# Mutational analysis of a nanobody designed against a HEPN domain protein

The target is a Cthe-2314-like HEPN domain-containing protein from Enterobacteriaceae.

Target sequence: MIKVSEGSEGIQITYREDYARDVFSRAVSLQNAYDTLNLSMEYLKRNTFIPSTFEFEKHYQYHLEHFYLSLFGLIDRCYSLVGKSIMLPDSVIDKIGNIQIIEKRLAENQHYFKLLDALRTLKSNQEGLRNTRNAIAHKNGVTNAHIEALDILGIALDYKSYFPEGFDFDKAEEIIRNGLSARTEKELELIRNTLVLDIENIFNNLEFIYNEVGNIELMDEIKYEY

Starting nanobody, numbered sequentially rather than by antibody convention: QVQLQESGGGLVQPGGSLRLSCAASGRTRNISAMSWFRQAPGKEREFVATALRFLGLTFYADSVQGRFTVSRDNAKNTVYLQMNSLKPEDTAVYYCAILGSYSPGLEYNYWGQGTQVTVSS

The two are predicted to dock like this:
């Protein structure tokens, strides 16, 4: 933890105090992203939403996109936490492309090899979601077969005469909604459970750094906050 | 609104141990961190330890690292501080504080009344 140097000249904040505060702040930011991801999961367990001019599948897509945005934000914040933990400046940590810089810095020190492996495992386990990120940012949003089926069913109501007499569109919709909830919940729970294990592994490998920082004479090097 | 109730303070000899507890009640959803601070007479309040809700992460002041252990029971919204190898300089009023779900700048929103810990021969 942090020690304030009494009677020191200049700015009285020690480097260890700044470091610990900054690391803690990034851990809280990571926690907030995880909370948002879990909130999205709560909405995605529902088979109805608030009354709206938008159909069910649009509401569902909205919450599904928030799950993936929170997931990507959480991954980015894991890298930022590690970058801060190895004392990279905020100008590096907060810049686009920081992942490669952080991995390069970790690769330069054998004490960080397990931490580097933990970060790469997190990234690799989520590699298949790159298309989802692109769809959210640049295309028609995230989709799956059930969302597409609900869209098609909605269109089919305009062409009801092409369907067998007595076709129950409400029942078809109910079946697709229930399938969507059940399948998506299972898929997203797997993603979340994998993510939690990968994050735990990262923190297990950060513990050695925090113990080592506590033993380093960092207070004697820098008296000023960046 | 959140109410914090500390307990477990007292008088102990150097080298002894105490266990502090702090229970949060009221609007306790999404407490980001439950933390311990202390204030010795004539001194500024200083950070001691914190426990995050997420993954059981803990952070400690250098002066207590290795001697104190913070833990958290999220179901009971209770934080504990196990204080071992106590020294006379640990004598202070110990305060429980919580960091809410949105607290830019790490500003603690709610504080307990404090519990006295005295380490003296």
């Amino acid at each position: 933890m942090i020690k304030v140097s009494e009677g020191s000249e200049g700015i009285q904040i020690t480097y260890r105090e700044d470091y610990a505060r900054d690391v803690f702040s990034r851990a809280v930011s990571l926690q907030n992203a995880y909370d948002t991801l879990n909130l999205s999961m709560e909405y995605l367990k529902r088979n109805t939403f608030i009354p709206s001019t938008f159909e069910f599948e649009k509401h569902y897509q909205y919450h599904l996109e928030h799950f993936y945005l929170s997931l990507f934000g959480l991954i980015d914040r894991c890298y930022s936490l590690v970058g801060k933990s190895i004392m990279l400046p905020d100008s590096v940590i907060d810049k686009i492309g920081n992942i490669q810089i952080i991995e390069k810095r970790l690769a330069e020190n054998q004490h960080y090899f397990k931490l580097l492996d933990a970060l790469r495992t997190l990234k690799s386990n989520q590699e298949g979601l790159r298309n989802t990120r692109n769809a959210i940012a640049h295309k028609n949003g995230v989709t799956n077969a059930h969302i597409e089926a609900l869209d098609i069913l909605g269109i089919a109501l305009d062409y009801k005469s092409y369907f067998p007499e007595g076709f129950d569109f409400d029942k078809a919709e109910e079946i697709i909604r229930n399938g969507l909830s059940a399948r998506t919940e299972k898929e997203l729970e797997l993603i979340r459970n994998t993510l939690v294990l990968d994050i735990e592994n990262i923190f297990n490998n950060l513990e050695f750094i925090y113990n080592e920082v506590g033993n380093i004479e960092l207070m004697d090097e820098i008296k000023y906050e960046y | 609104q959140v109410q914090l109730q500390e307990s477990g303070g007292g008088l102990v000899q150097p080298g002894g141990s105490l266990r502090l507890s702090c229970a949060a009640s009221g609007r306790t959803r999404n407490i980001s961190a439950m933390s311990w601070f202390r204030q010795a007479p004539g001194k500024e309040r200083e950070f001691v330890a914190t426990a995050l809700r997420f993954l059981g992460l803990t952070f400690y002041a250098d002066s207590v690292q290795g001697r104190f252990t913070v833990s958290r029971d999220n179901a009971k919204n209770t934080v504990y501080l196990q204080m071992n190898s106590l020294k006379p300089e640990d004598t202070a009023v110990y305060y429980c504080a919580i960091l809410g779900s949105y607290s830019p700048g790490l500003e603690y929103n709610y504080w307990g009344q404090g519990t006295q810990v005295t380490v003296s021969s």

All structures and binding effects described here are computed estimates that await experimental confirmation.

## 1. p.Leu52Tyr and p.Phe54Leu

In the binder's CDR2 loop, Leu52 rests against target Phe24, Ala27 and Val28. Binder Phe54 contacts target Leu30, Gln31, Tyr34 and Ile199, with a backbone hydrogen bond to Gln31.

Introduced into the starting parent sequence, the mutations produce a predicted loss in binding and are discarded. No reliable pose emerges, but tyrosine may crowd one site while leucine underfills the other.

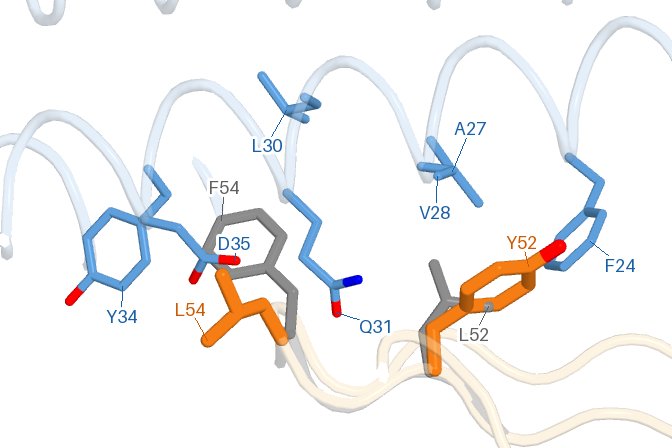
Mutations p.Leu52Tyr and p.Phe54Leu are laid onto the parent's pose, with old side chains gray, new ones orange and target residues, including Phe24 and Tyr34, blue. The close-ups each come from a single predicted structure, whose polar contacts are dashed; the discussion ignores those that don't recur across predictions.

## 2. p.Leu52Ser and p.Phe54Ser

The same binder residues, which cover the target helix from Phe24 to Tyr34, both become serine.

Checked in silico, the mutant looks like a weaker binder, and the parent sequence stands. Its placement is uncertain; two small polar side chains probably cannot replace the hydrophobic surface removed.

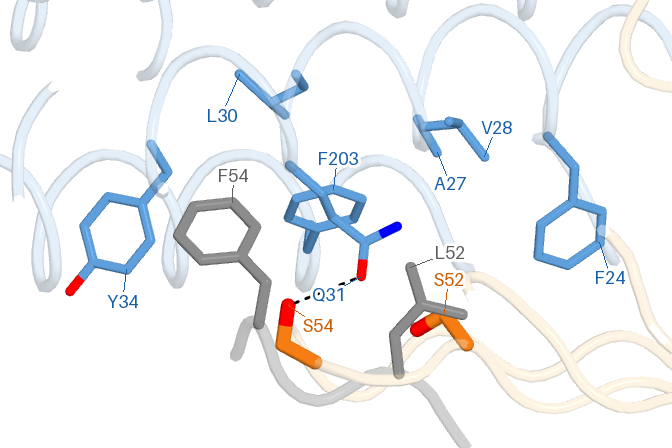
Mutations p.Leu52Ser and p.Phe54Ser appear beside target Phe24, Val28, Gln31 and Tyr34.

## 3. p.Phe54Trp and p.Leu55Lys

Binder Phe54 reaches two target helices through Tyr34 and Ile199, while binder Leu55 lies against target Ile199, Glu200 and Phe203.

The result is that predicted binding improves, and this mutant becomes the parent sequence. In a shifted pose, Trp54 contacts target Gln31, Tyr34, Val196, Ile199, Glu200 and Phe203, whereas Lys55 has no stable partner. Binder Ala33, Leu57 and Phe59 gain contacts with target Phe24, Ala27 and Tyr210, respectively. The larger ring may take over the surface vacated by leucine, although neither mutation is tested alone.

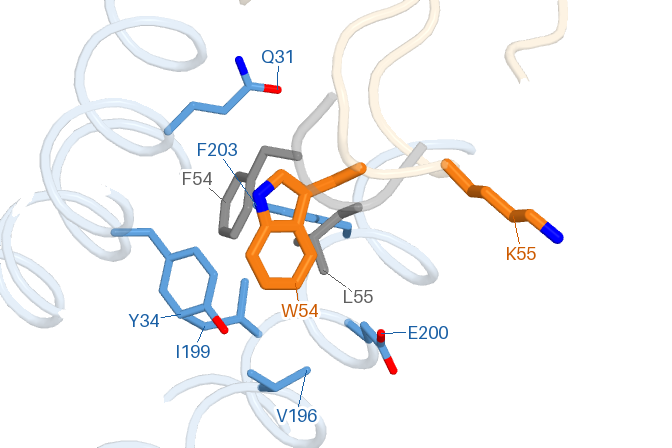
Mutations p.Phe54Trp and p.Leu55Lys are shown near target Tyr34, Glu200 and Phe203, with the earlier binder laid onto the mutant's pose.

## 4. p.Leu57Pro and p.Leu106Ala

Binder Leu57 touches target Ala27 and Phe203, and Leu106 in CDR3 touches target Phe24 and Ser25.

The mutant looks like a large step backward in predicted binding and is set aside. No dependable complex is obtained. Proline may distort CDR2, and alanine may be too short to cover target Phe24.

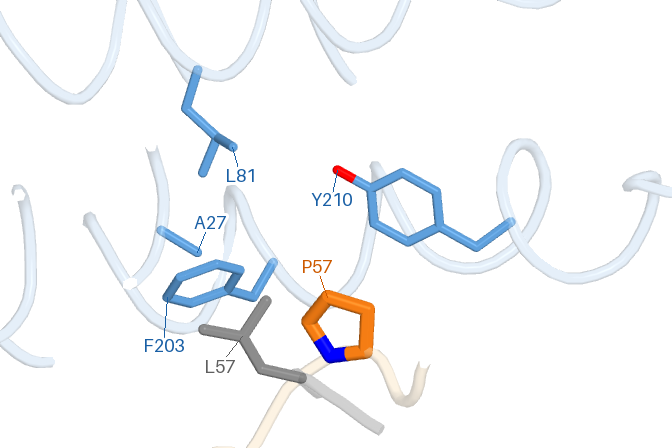
Mutation p.Leu57Pro is drawn with target Ala27, Leu81, Phe203 and Tyr210.

## 5. p.Trp54Gln and p.Ser101Ile

Binder Trp54 occupies the patch around target Tyr34, Ile199 and Phe203, while binder Ser101 makes a backbone hydrogen bond to target Asn32.

Introduced into the parent sequence, the pair produces a large computed loss in binding and is dropped. The new contacts cannot be assigned, but flexible, polar glutamine is plausibly a poor substitute for an aromatic ring on this largely hydrophobic patch.

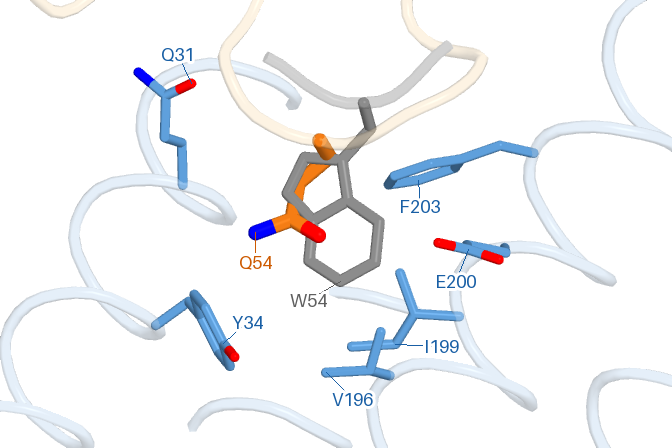
Mutation p.Trp54Gln is shown among target Tyr34, Val196, Ile199 and Phe203.

## 6. p.Leu52Gln and p.Arg53Thr

Binder Leu52 now contacts target Phe24, Ala27, Val28 and Gln31. Its neighbour Arg53 forms a salt bridge with target Asp35 and meets Gln31 through packing and a backbone hydrogen bond.

Assessed in silico, the mutant looks much weaker, so the parent sequence is kept. Without a trustworthy pose the cause is conjectural, but threonine cannot preserve the salt bridge, and glutamine brings an amide to a mostly nonpolar surface.

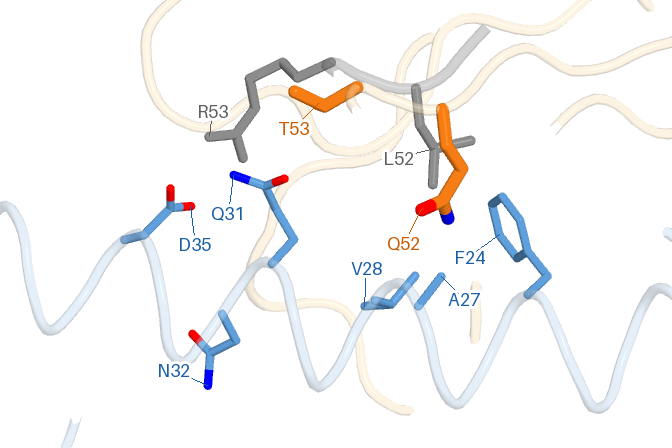
Mutations p.Leu52Gln and p.Arg53Thr appear with target Phe24, Gln31 and Asp35.

## 7. p.Leu52Met and p.Phe59Leu

Binder Leu52 and Phe59 both lean on target Phe24, and Phe59 also reaches target Val23 and Tyr210.

The finding is that predicted binding deteriorates sharply, and neither mutation is retained. The binder cannot be placed with confidence. Since both replacements are hydrophobic, shape probably matters at one or both positions.

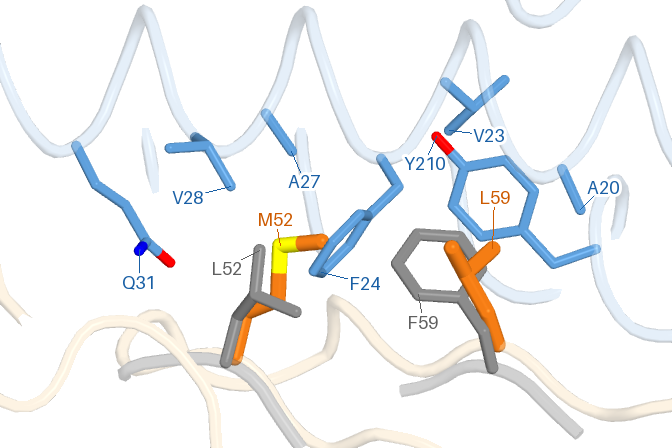
Mutations p.Leu52Met and p.Phe59Leu are drawn near target Val23, Phe24 and Tyr210.

## 8. p.Ala33Thr and p.Thr50Tyr

Two small binder residues, Ala33 in CDR1 and Thr50 in CDR2, sit against target Phe24.

This mutant looks like a step backward in modelled binding and is not carried forward. Both replacements still touch Phe24, and Tyr50 adds target Arg21. As the pose moves, binder Lys55 gains a salt bridge to target Glu200, but binder Trp54 loses target Val196 and Glu200 while gaining Leu30. Extra bulk around Phe24 may displace CDR2 at a cost the new contacts do not repay.

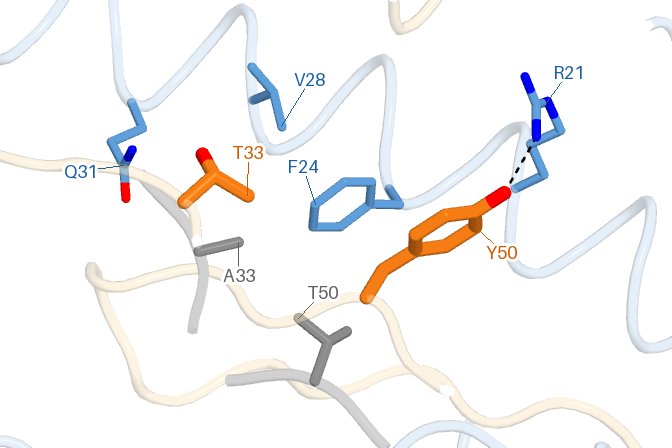
Mutations p.Ala33Thr and p.Thr50Tyr are shown with target Arg21, Phe24, Val28 and Gln31.

## 9. p.Asn30His and p.Trp54Phe

Asn30 in the binder's CDR1 only grazes target Asp35. Binder Trp54 spans the helices bearing target Tyr34 and Phe203.

Introduced together, the mutations produce a predicted gain in binding and define the next parent sequence. His30 settles against Asp35. Phe54 keeps the tryptophan's partners and recovers target Leu30 and the backbone hydrogen bond to Gln31. The pose shifts, giving binder Lys55 a backbone hydrogen bond to target Glu200, while binder Leu52 and Leu57 leave target Ala27. The smaller ring may seat better in this background, though histidine could also account for the gain.

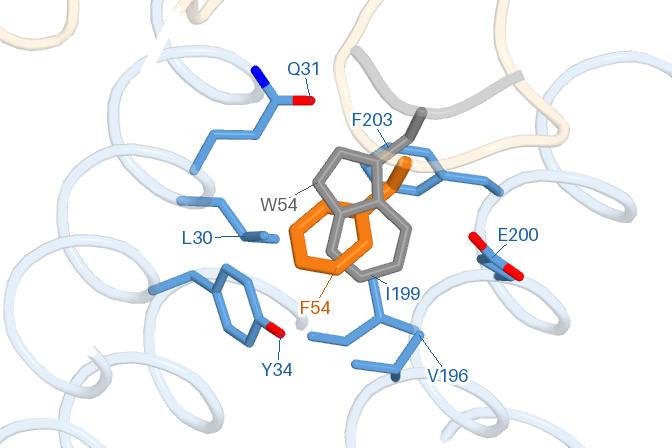
Mutation p.Trp54Phe appears among target Leu30, Gln31, Tyr34 and Phe203.

## 10. p.Lys55Leu and p.Ser101Gln

Binder Lys55 rests on target Glu200 and makes a backbone hydrogen bond to it; binder Ser101 makes another to target Asn32.

Examined in silico, the mutant looks like a far poorer binder and is rejected. Both bonds disappear in an altered pose, where Leu55 contacts target Ile199 and Glu200 and Gln101 scarcely reaches Asn32. Binder Ser32 also loses a hydrogen bond to target Gln31, and binder Phe54 loses target Val196 and Glu200. Added packing apparently fails to offset these losses.

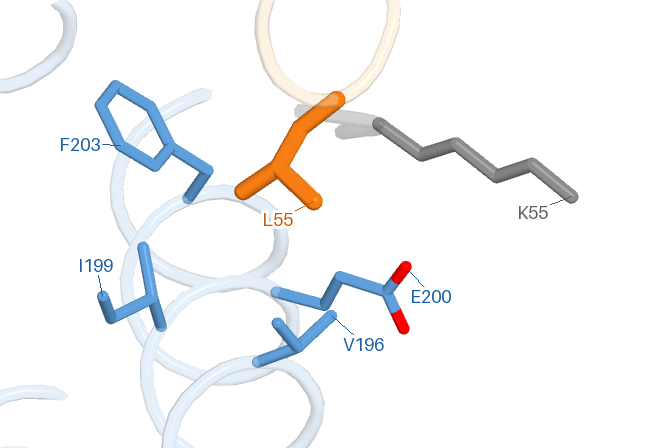
Mutation p.Lys55Leu is drawn beside target Val196, Ile199, Glu200 and Phe203.

## 11. p.Ser101Tyr and p.Tyr108Leu

In the binder's CDR3, Ser101 has its backbone hydrogen bond to target Asn32, while Tyr108 merely brushes target Met1 and Phe24.

Here predicted binding deteriorates greatly, leaving the parent sequence unchanged. Tyr101 lies against target Asp35 instead, and Leu108 makes no lasting contact. The binder shifts, and its Ser32 and Phe54 each lose a hydrogen bond to target Gln31. Isoleucine, glutamine and tyrosine at position 101 all accompany large losses, suggesting a need for a small residue, although each comes with a second mutation.

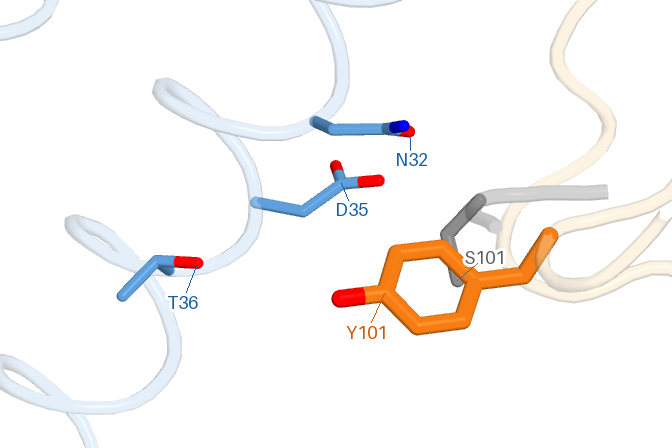
Mutation p.Ser101Tyr is shown with target Asn32, Asp35 and Thr36.

## 12. p.Ser32Leu and p.Phe59Ile

Binder Ser32 makes both backbone and side-chain hydrogen bonds to target Gln31. Binder Phe59 covers target Val23 and Phe24.

The mutant looks like a major setback for computed binding and is discarded. Leu32 keeps only the backbone bond, Ile59 touches only Phe24, and binder Phe54 loses its backbone bond to Gln31. Removing the hydroxyl and the aromatic ring probably weakens two separate parts of the interface.

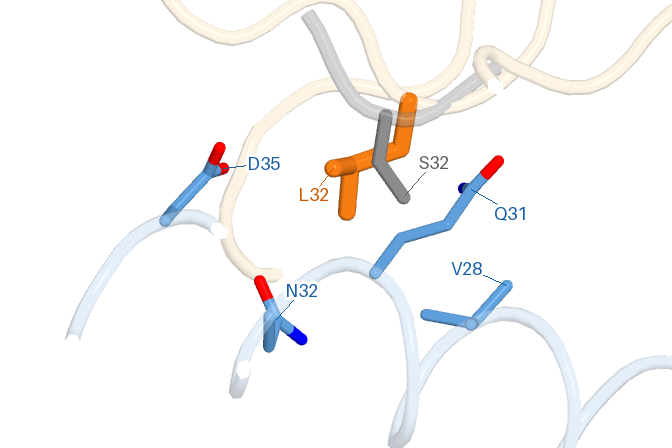
Mutation p.Ser32Leu appears near target Val28, Gln31, Asn32 and Asp35.

## 13. p.Gly100Leu and p.Tyr102Gly

In the binder's CDR3, Gly100 has no persistent target contact, and Tyr102 only skims target Asn32.

Introduced into the parent sequence, these mutations produce a predicted gain in binding and are carried forward. Leu100 likewise has no stable partner, but Gly102 takes over the backbone hydrogen bond to Asn32 from binder Ser101. In CDR2, Leu57 now touches target Glu207, and Thr58 hydrogen-bonds to that same residue. Glycine may let CDR3 approach the helix more comfortably; the contacts reveal no role for Leu100.

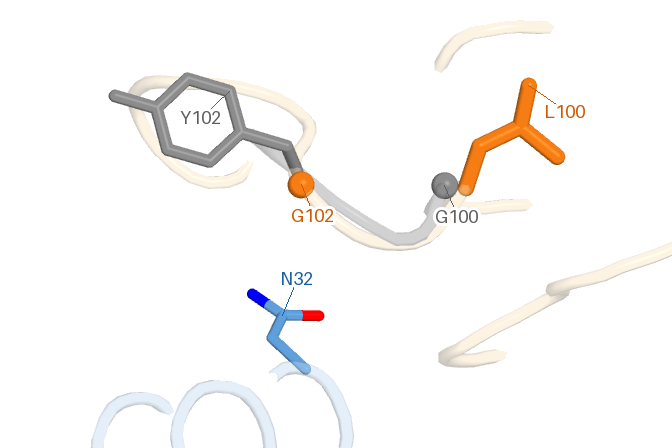
Mutations p.Gly100Leu and p.Tyr102Gly are drawn with target Asn32.

## 14. p.Leu52Asn and p.Lys55Asn

Binder Leu52 contacts target Phe24, while binder Lys55 retains its packing and backbone hydrogen bond with target Glu200.

Checked in silico, the mutant looks substantially weaker, and the parent sequence stays. No credible pose is found. Short, polar asparagine may replace neither the leucine's hydrophobic surface nor the lysine's long aliphatic stem.

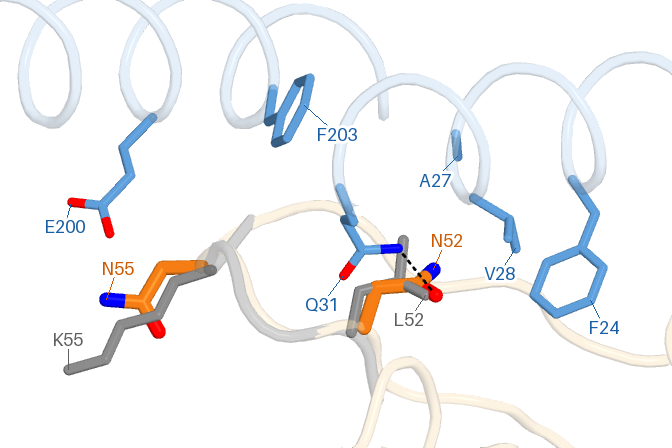
Mutations p.Leu52Asn and p.Lys55Asn are shown near target Phe24, Glu200 and Phe203.

## 15. p.Ser32Pro and p.Leu99Tyr

Binder Ser32 hydrogen-bonds to target Gln31, and binder Leu99 lies against target Phe24 and Val28.

The outcome is that predicted binding deteriorates severely, and the pair is dropped. Pro32 retains only the backbone bond, while Tyr99 keeps the leucine's partners. Binder Lys55 loses its bond to target Glu200, and binder Leu57 leaves target Leu206 and Glu207. As with p.Ser32Leu, the missing hydroxyl may contribute, as may the tyrosine's bulk here.

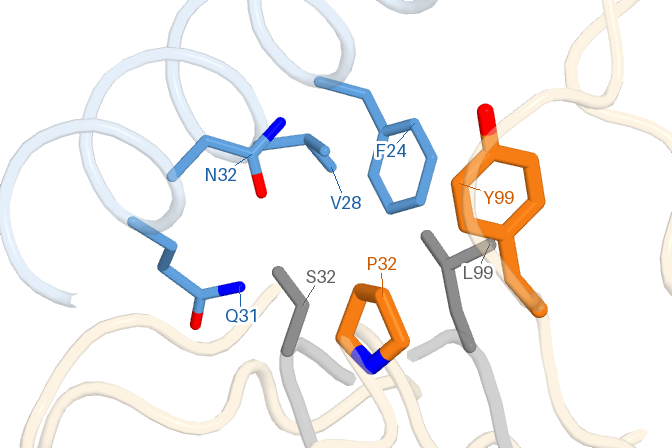
Mutations p.Ser32Pro and p.Leu99Tyr appear with target Phe24, Val28, Gln31 and Asn32.

## The resulting design and the target's preferences

The best design is mutant 13, which differs from the start by p.Asn30His, p.Leu55Lys, p.Gly100Leu and p.Tyr102Gly. It is predicted to bind far better than the starting nanobody, with moderate confidence in the modelled interface.

Final sequence: QVQLQESGGGLVQPGGSLRLSCAASGRTRHISAMSWFRQAPGKEREFVATALRFKGLTFYADSVQGRFTVSRDNAKNTVYLQMNSLKPEDTAVYYCAILLSGSPGLEYNYWGQGTQVTVSS

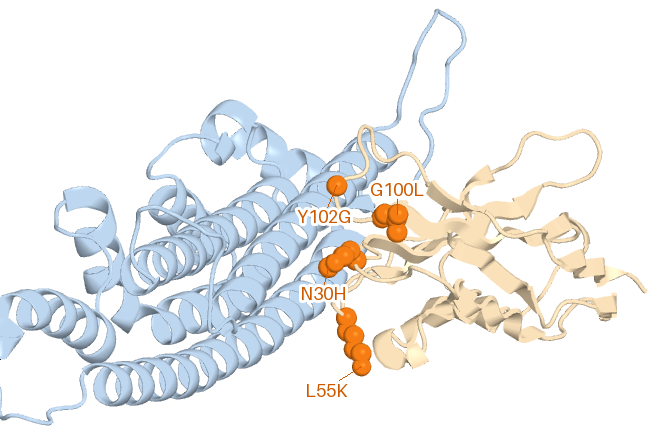
The whole complex shows the target in pale blue and the binder in pale orange, with side chains that differ from the start as orange spheres.

Because mutations always come in pairs, preferences at single positions remain inferences. The predictions favor an aromatic residue at binder position 54, with phenylalanine bridging target Leu30 and Tyr34 on one helix and Val196, Ile199 and Phe203 on another. They also favor enclosing target Phe24 with binder Leu52, Phe59, Leu99 and Leu106, alongside small residues at 33 and 50.

Among polar contacts, the favored arrangement pairs binder Ser32 with target Gln31 and binder Arg53 with target Asp35, and keeps binder Ser101 and Gly102 small beside target Asn32. Binder Lys55, Thr58 and Asp62 engage target Glu200, Glu207 and Arg16, respectively.

The predictions argue against replacing binder Leu52, even conservatively, removing the rings at 54 or 59, losing the hydroxyl at 32, placing proline at 57, or enlarging 33, 50 or 101. Overall, they favor closely fitted hydrophobic packing that preserves the hydrogen bonds to target Gln31 and Asn32.